Reshaping a minibinder against a bacterial response regulatory domain

The surface that the binder covered was a mostly helical patch on a bacterial response regulatory domain-containing protein, where leucines lay among polar and charged side chains. The binder was an 89-residue miniprotein that faced this patch with its first and second helices.

Target sequence: METIGKVLLVEAKKCDREVLPKLLKCLGFQTIVAENTEEALSLLKSNEGNKIDAILLSVEILNTNALDLIEWLRKRHKDDEIIISSCEPLDELLCNTLGVAFVQKPITNFKTIDIALSNAILNRKARSQK

Starting binder: GKKKTEREFIRAAIRLGVVAQKLAELRRKAKKKEKEIERAVKRVLRKIKYALLNLKKMSADEAEKLIDEIEKEAKELEKAMKKFEKKYQ

Predicted complex (target, then binder):
């Protein structure tokens, strides 16, 4: 089955780690799952990181570790490949200020997450084909 | 004032985000336990919202001064909460 791209899903809640990959697969994305940002960074630094097209960071509230991941990506001009999904309204304002894509939790509008992930994948593909 | 570089702007936004996360955690601890601390945390969170909304048009000096004030206020609230918790352990 052809996929739009491979998404690194960062999600600490076990039930969401079971549900979100199924949703993403229905939207046409393949997923790799990390339980936290440390595991996500390890994957991004590995050879498997070259195969990751977009990152979905799913949190209740942005924390220091999430902000460090965003900064790590920004230093590499890859902060247009991450989408933040959070429950906290202030996190949306912070993401808008940082120029980082944001999707409000709960994820109930599948078109919104589809567009956000598709845009992230397009940004990576455009950079890689130069 | 002098305009912020892109690097200064991003670092300012990250500093505000870090403080906001710490205050959100502090707010949860203070809820229904110490109303004055909760009220003060809400005031500092409103200052952070203001700073984020206006960050692009602030000079580097204005942003630094405001963020330093916010960080100081957050540290004082963390100390006040620790003192409260120790008193009622």
């Amino acid at each position: 089955m052809e996929t739009i791209g491979k998404v690194l899903l960062v999600e600490a809640k076990k039930c969401d780690r079971e549900v979100l990959p199924k949703l993403l697969k229905c939207l046409g994305f393949q997923t790799i799952v990390a339980e936290n940002t440390e595991e996500a960074l390890s994957l991004l630094k590995s050879n498997e990181g070259n195969k990751i097209d977009a990152i979905l960071l799913s949190v209740e509230i942005l924390n220091t570790n999430a902000l460090d991941l965003i900064e790590w990506l920004r230093k590499r001009h890859k902060d247009d490949e991450i989408i933040i999904s959070s429950c906290e309204p202030l996190d949306e304002l912070l993401c808008n200020t940082l120029g980082v894509a944001f999707v409000q939790k709960p994820i109930t509008n599948f078109k919104t997450i589809d567009i956000a992930l598709s845009n992230a994948i397009l940004n990576r593909k455009a950079r890689s084909q130069k | 004032g002098k305009k912020k570089t892109e690097r200064e702007f991003i670092r300012a936004a990250i500093r505000l985000g870090v403080v906001a996360q710490k205050l959100a955690e502090l707010r949860r601890k203070a809820k229904k336990k110490e109303k004055e601390i909760e009220r003060a945390v809400k005031r500092v969170l409103r200052k952070i919202k203001y700073a984020l909304l206006n960050l692009k048009k602030m000079s580097a000096d204005e942003a630094e001064k405001l963020i330093d004030e916010i960080e100081k206020e957050a540290k004082e609230l963390e100390k006040a909460m620790k003192k409260f918790e120790k008193k009622y352990q």

Every structure and every effect on binding described here came from computation rather than experiment. Each round made one change to the baseline, the best design up to that point.

Round 1 made V18A in the binder's first helix, where the valine grazed target T64 and L67. On this prediction, the change made binding weaker. The variant could not be placed reliably on the target, so the reason was unclear, although even a light nonpolar contact may have mattered.

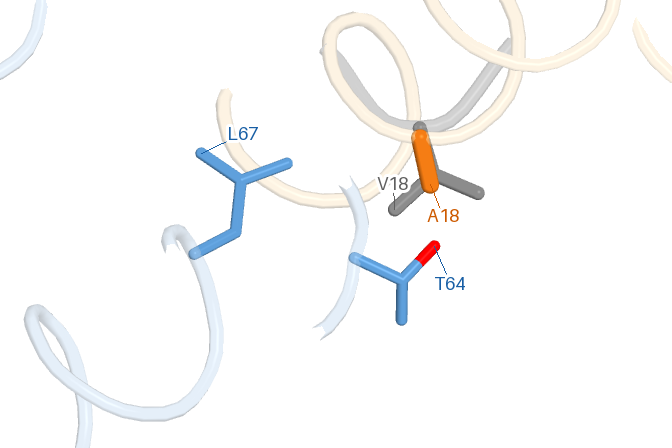
V18A is shown near target T64 and L67, with the old side chain in gray, the new one in orange and target residues in blue. Only one of the repeated predictions is pictured each time, with dashes for its possible hydrogen bonds; the description keeps to bonds found in a majority of the models.

Round 2 tried G17L at the neighboring glycine, which lay lightly against target L67 and L94. Following this change, the target was predicted to be bound less well than by the baseline. No dependable arrangement emerged. Glycine lets helices approach closely, and leucine may have needed more room than there was.

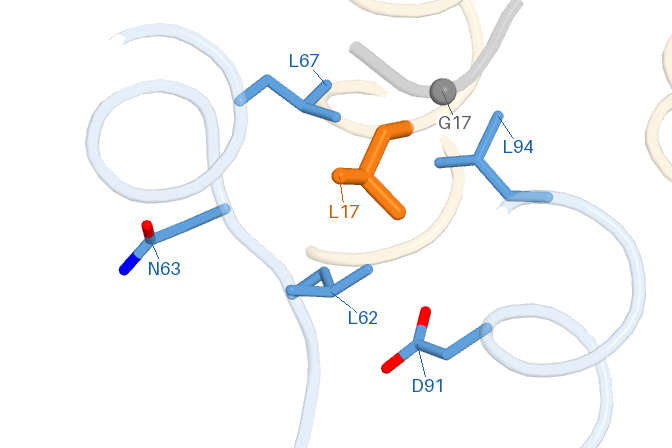
G17L is shown with target L62, N63, L67, D91 and L94.

Round 3 introduced I48W in the second helix, where the isoleucine only brushed target L90. This variant's computed binding was far stronger than the baseline's. The tryptophan rested against target L90 and L93, its broad ring probably covering nonpolar surface that isoleucine could not reach. Binder I14 also shifted from target E71 to L67, while binder I10 lost target L98 and binder L53 lost target L93. I48W joined the baseline.

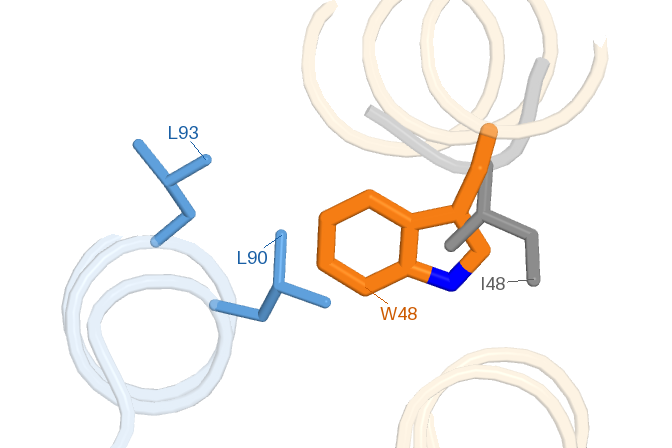
I48W is shown with target L90 and L93.

Round 4 made F9Q in the first helix, replacing a ring that leaned on target T97. Once it was introduced, the predicted interaction weakened sharply, and the binder's position became uncertain. A flexible, polar glutamine was presumably a poor substitute for a flat, hydrophobic ring.

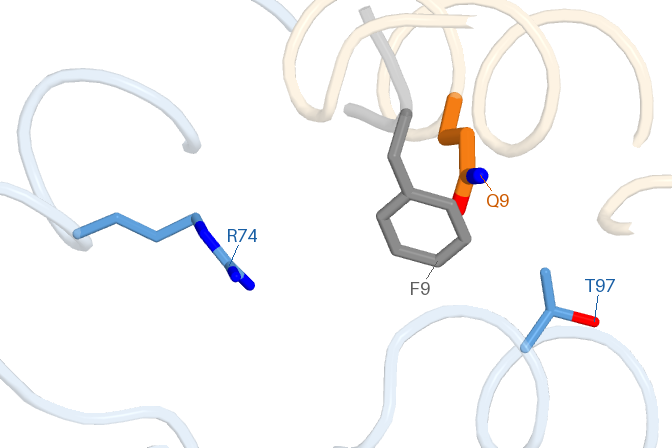
F9Q is shown with target R74 and T97.

Round 5 tried G17I, again at the glycine that skimmed target L67 and L94. With isoleucine, modelled binding came out far weaker than for the baseline, and there was no trustworthy complex to inspect. Both substitutions here added bulk, which suggested a tight gap. Isoleucine's branching close to the backbone may have been especially awkward.

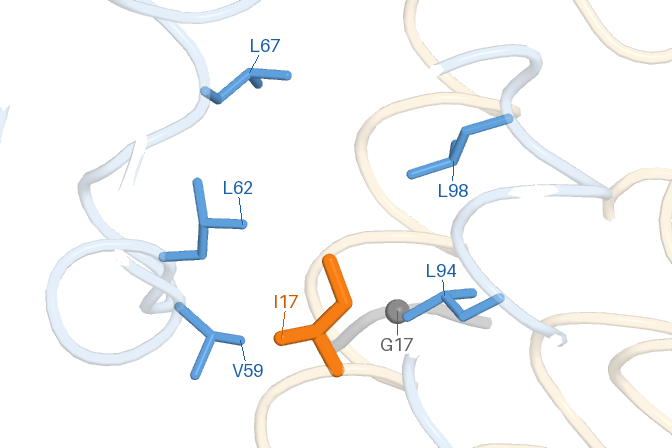
G17I is shown with target V59, L62, L67, L94 and L98.

Round 6 made L52A in the second helix, where the leucine contacted target L93, L94 and T97. Taken alone, the prediction indicated that this variant might well bind more tightly than the baseline. The alanine still touched target L93, and its backbone hydrogen-bonded to target T97. In the first helix, F9 reached target L98, L16 reached target L94, and Q21 hydrogen-bonded to the backbone of target V59. Removing bulk apparently let both helices settle more closely. L52A was carried forward.

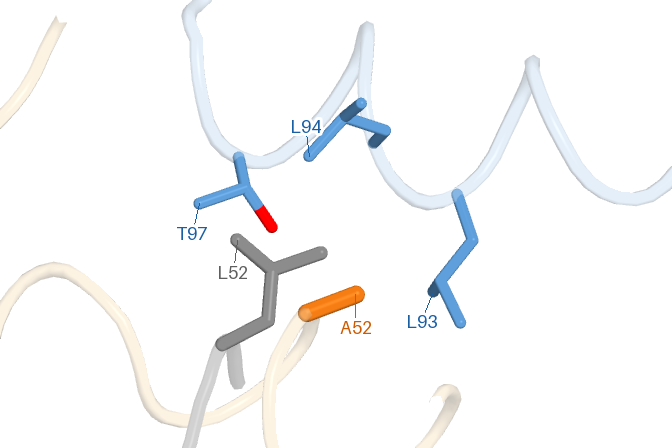
L52A is shown with target L93, L94 and T97.

Round 7 tested L16A in the first helix, at the leucine now resting on target L94. On this prediction, binding became much weaker. The alanine still touched that residue, and binder A52 and K56 gained contacts with target L94 and L98, respectively, but binder F9 lost target T97. The contacts alone did not explain so large a drop; alanine may have left the space beside the target leucine underfilled.

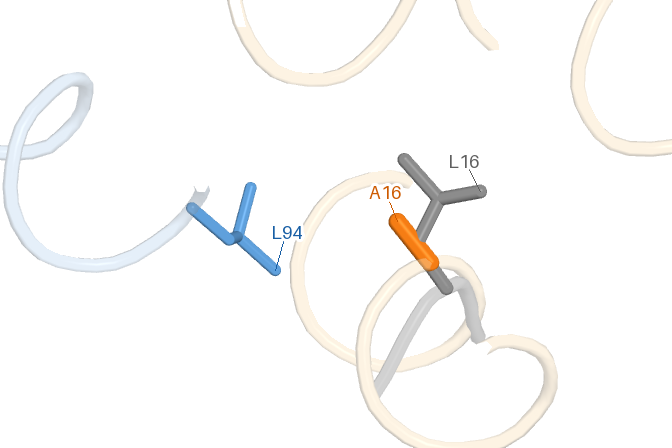
L16A is shown with target L94.

Round 8 made L55M in the second helix, where the leucine had only a glancing contact with target T97. Following the change, the target was expected to be bound far less well than by the baseline. Methionine pressed more fully on that threonine, but binder Q21 lost its bond to target V59 and binder L45 lost target L90. The longer side chain may have nudged the whole binder out of position.

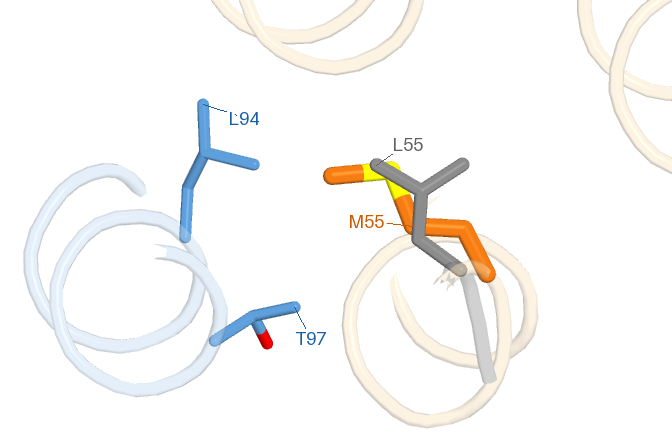
L55M is shown with target L94 and T97.

Round 9 introduced L53R in the second helix, at a leucine lying against target L93. This variant's predicted binding was about on par with the baseline's. Arginine kept the contact, plausibly using its hydrocarbon stem while its charge faced water. The baseline retained leucine.

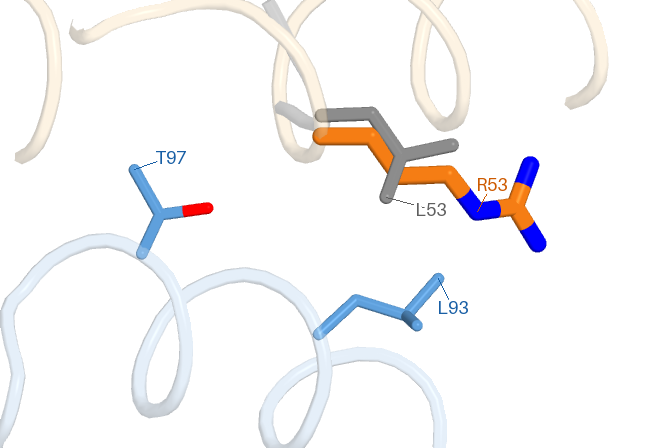
L53R is shown with target L93 and T97.

Round 10 made A20L in the first helix, where the alanine just reached target D91. Once it was introduced, the computed interaction strengthened greatly. Leucine lay against target E88, L90 and D91, and binder R27 formed a salt bridge with E88, a loop residue. Binder L45 let go of target L90, and binder A52 and L53 let go of target L93. The leucine probably filled an empty space, as even acidic side chains offer carbon atoms to nestle against. A20L entered the baseline.

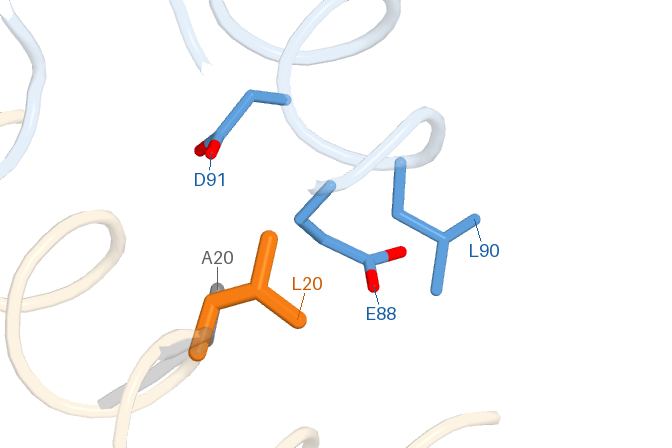
A20L is shown with target E88, L90 and D91.

Round 11 tried F9L, with the binder's phenylalanine now touching target T97 and L98. With leucine, predicted binding came out far weaker than for the baseline, and no reliable placement was found. Together with F9Q, this suggested that the site needed the ring's size or shape as well as its hydrophobicity.

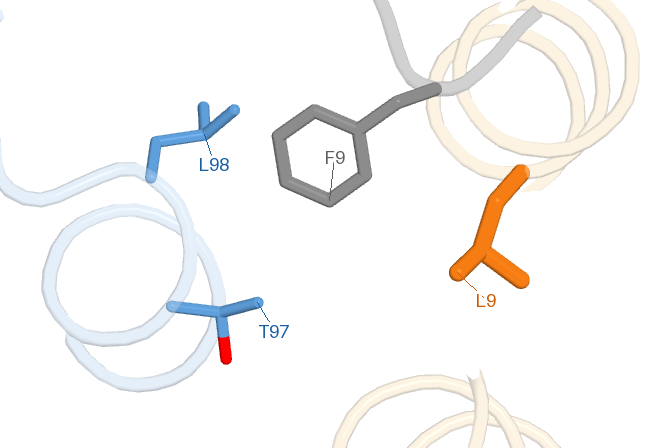
F9L is shown with target T97 and L98, the variant laid onto the earlier design's pose.

Round 12 made W48I, restoring the original residue where the tryptophan spanned target L90, L93 and L94. Taken alone, the prediction indicated that this variant might well bind far less tightly than the baseline. Its position on the target was uncertain. The changes adopted since round 3 apparently could not make up for the missing ring.

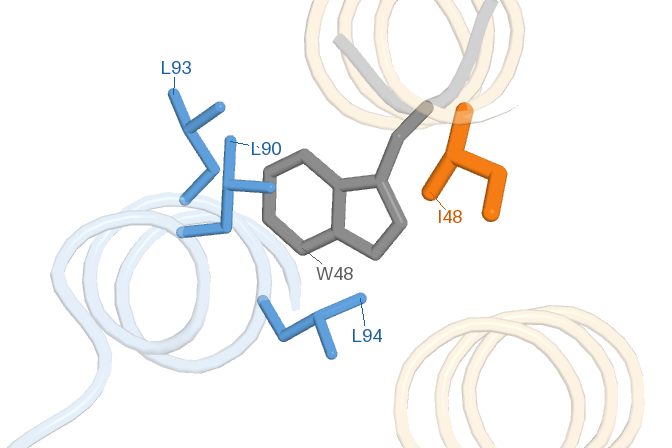
W48I is shown with target L90, L93 and L94.

Round 13 tested I37L in the second helix, at a residue with no consistent target contact. On this prediction, the change made binding weaker. Leucine made no lasting contact either, but binder I14 lost target L62. The contacts offered no direct explanation, though altered packing within the binder was possible.

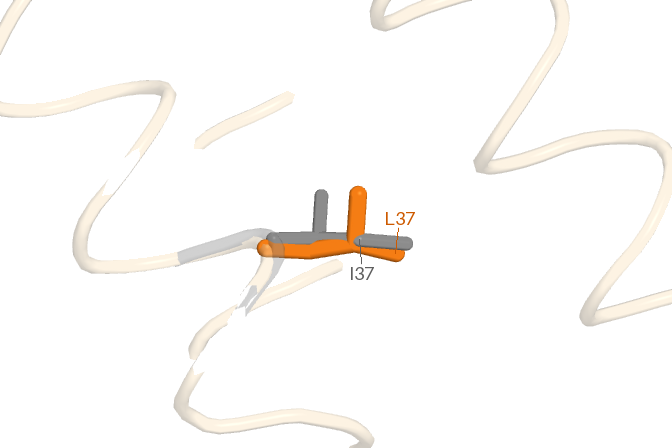
I37L is shown, with no target residue close enough to be drawn.

Round 14 made E6A near the start of the first helix, where the glutamate formed a salt bridge with target R74. Following this change, the target was predicted to be bound much less well than by the baseline. The complex could not be modelled with confidence. Alanine cannot pair with arginine, so the lost charge pair had probably helped secure this end of the helix.

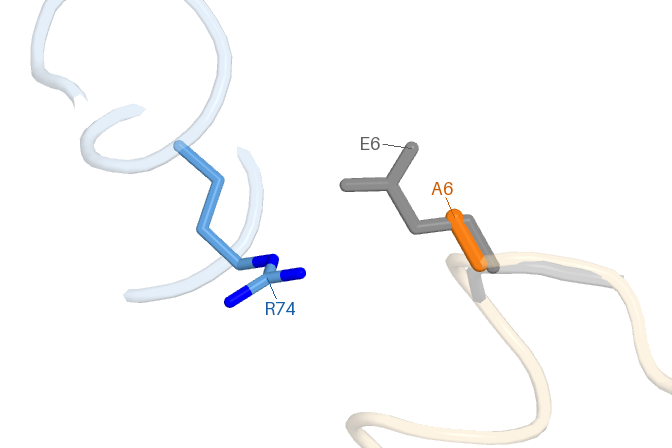
E6A is shown with target R74, the variant laid onto the earlier design's pose.

Round 15 introduced V18Y, with the binder's valine now sitting against target L62. This variant's computed binding was weaker than the baseline's. Tyrosine lay on target N63 instead, and binder Q21 lost its hydrogen bond to that asparagine, perhaps crowded out by the ring. Since alanine had also fared worse, an intermediate size seemed to suit this position.

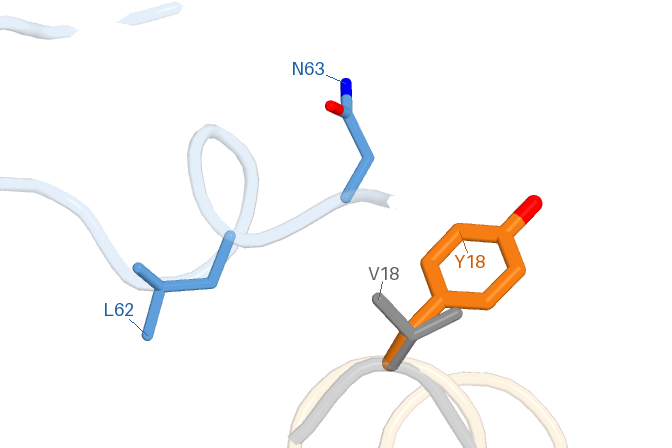
V18Y is shown with target L62 and N63.

Round 16 made W48V, at the tryptophan covering target L90, L93 and L94. Once it was introduced, the predicted interaction weakened greatly. Valine had no stable target contact, and binder F9, L16 and L20 lost target L98, L94 and E88, respectively. Binder R28 gained a salt bridge with target E88, while binder L45 and A52 regained target L90 and L93, without making up the difference. Like isoleucine, valine was probably too small to span the leucines.

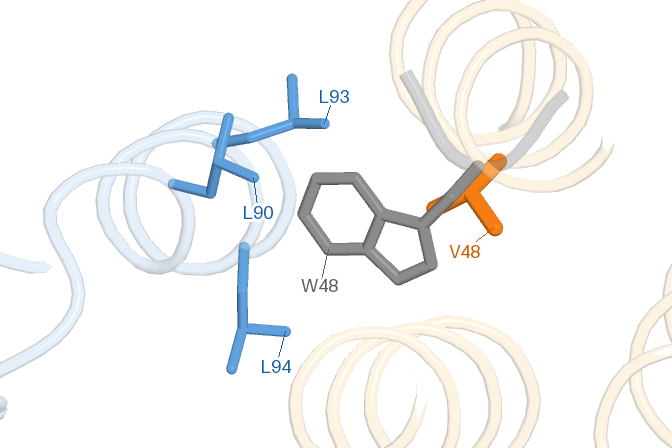
W48V is shown with target L90, L93 and L94.

The best design overall carried I48W, L52A and A20L. Its interface was modelled with confidence, and its predicted binding was far stronger than that of the starting binder.

Final binder: GKKKTEREFIRAAIRLGVVLQKLAELRRKAKKKEKEIERAVKRVLRKWKYAALNLKKMSADEAEKLIDEIEKEAKELEKAMKKFEKKYQ

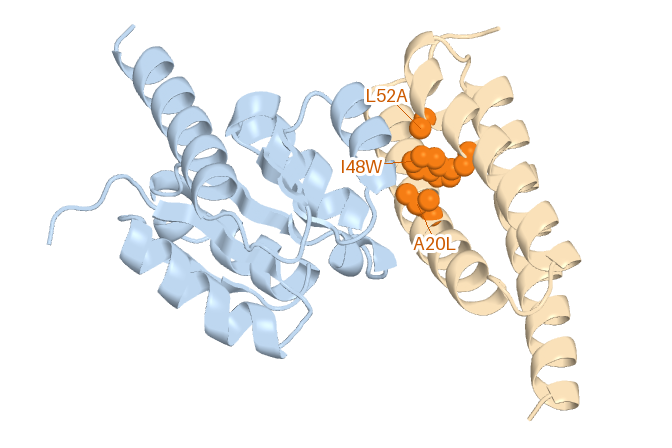
The final complex is shown with the target in pale blue, the binder in pale orange and the side chains that differ from the start as orange spheres.

For this target, the predictions favored a close nonpolar fit around its leucines. The binder did best with tryptophan at 48 over target L90, L93 and L94, phenylalanine at 9 against target T97 and L98, leucine at 16 on target L94, and leucine at 20 beside target E88, L90 and D91. They also favored glutamate at 6, paired with target R74. In the final model, binder I10 and I14 covered target L67 and I70, binder R7 and R27 paired with target E71 and E88, and binder Q21 hydrogen-bonded to target V59 and N63, although these binder positions were never varied.

Elsewhere on the binder, the predictions favored leaving room, with glycine at 17, alanine at 52 and a modest valine at 18, while position 53 tolerated arginine. They argued against bulk at 17, against giving up the rings at 9 and 48 or trimming 6, 16 or 18 to alanine, and against assuming that similar side chains were interchangeable, as L55M and I37L illustrated.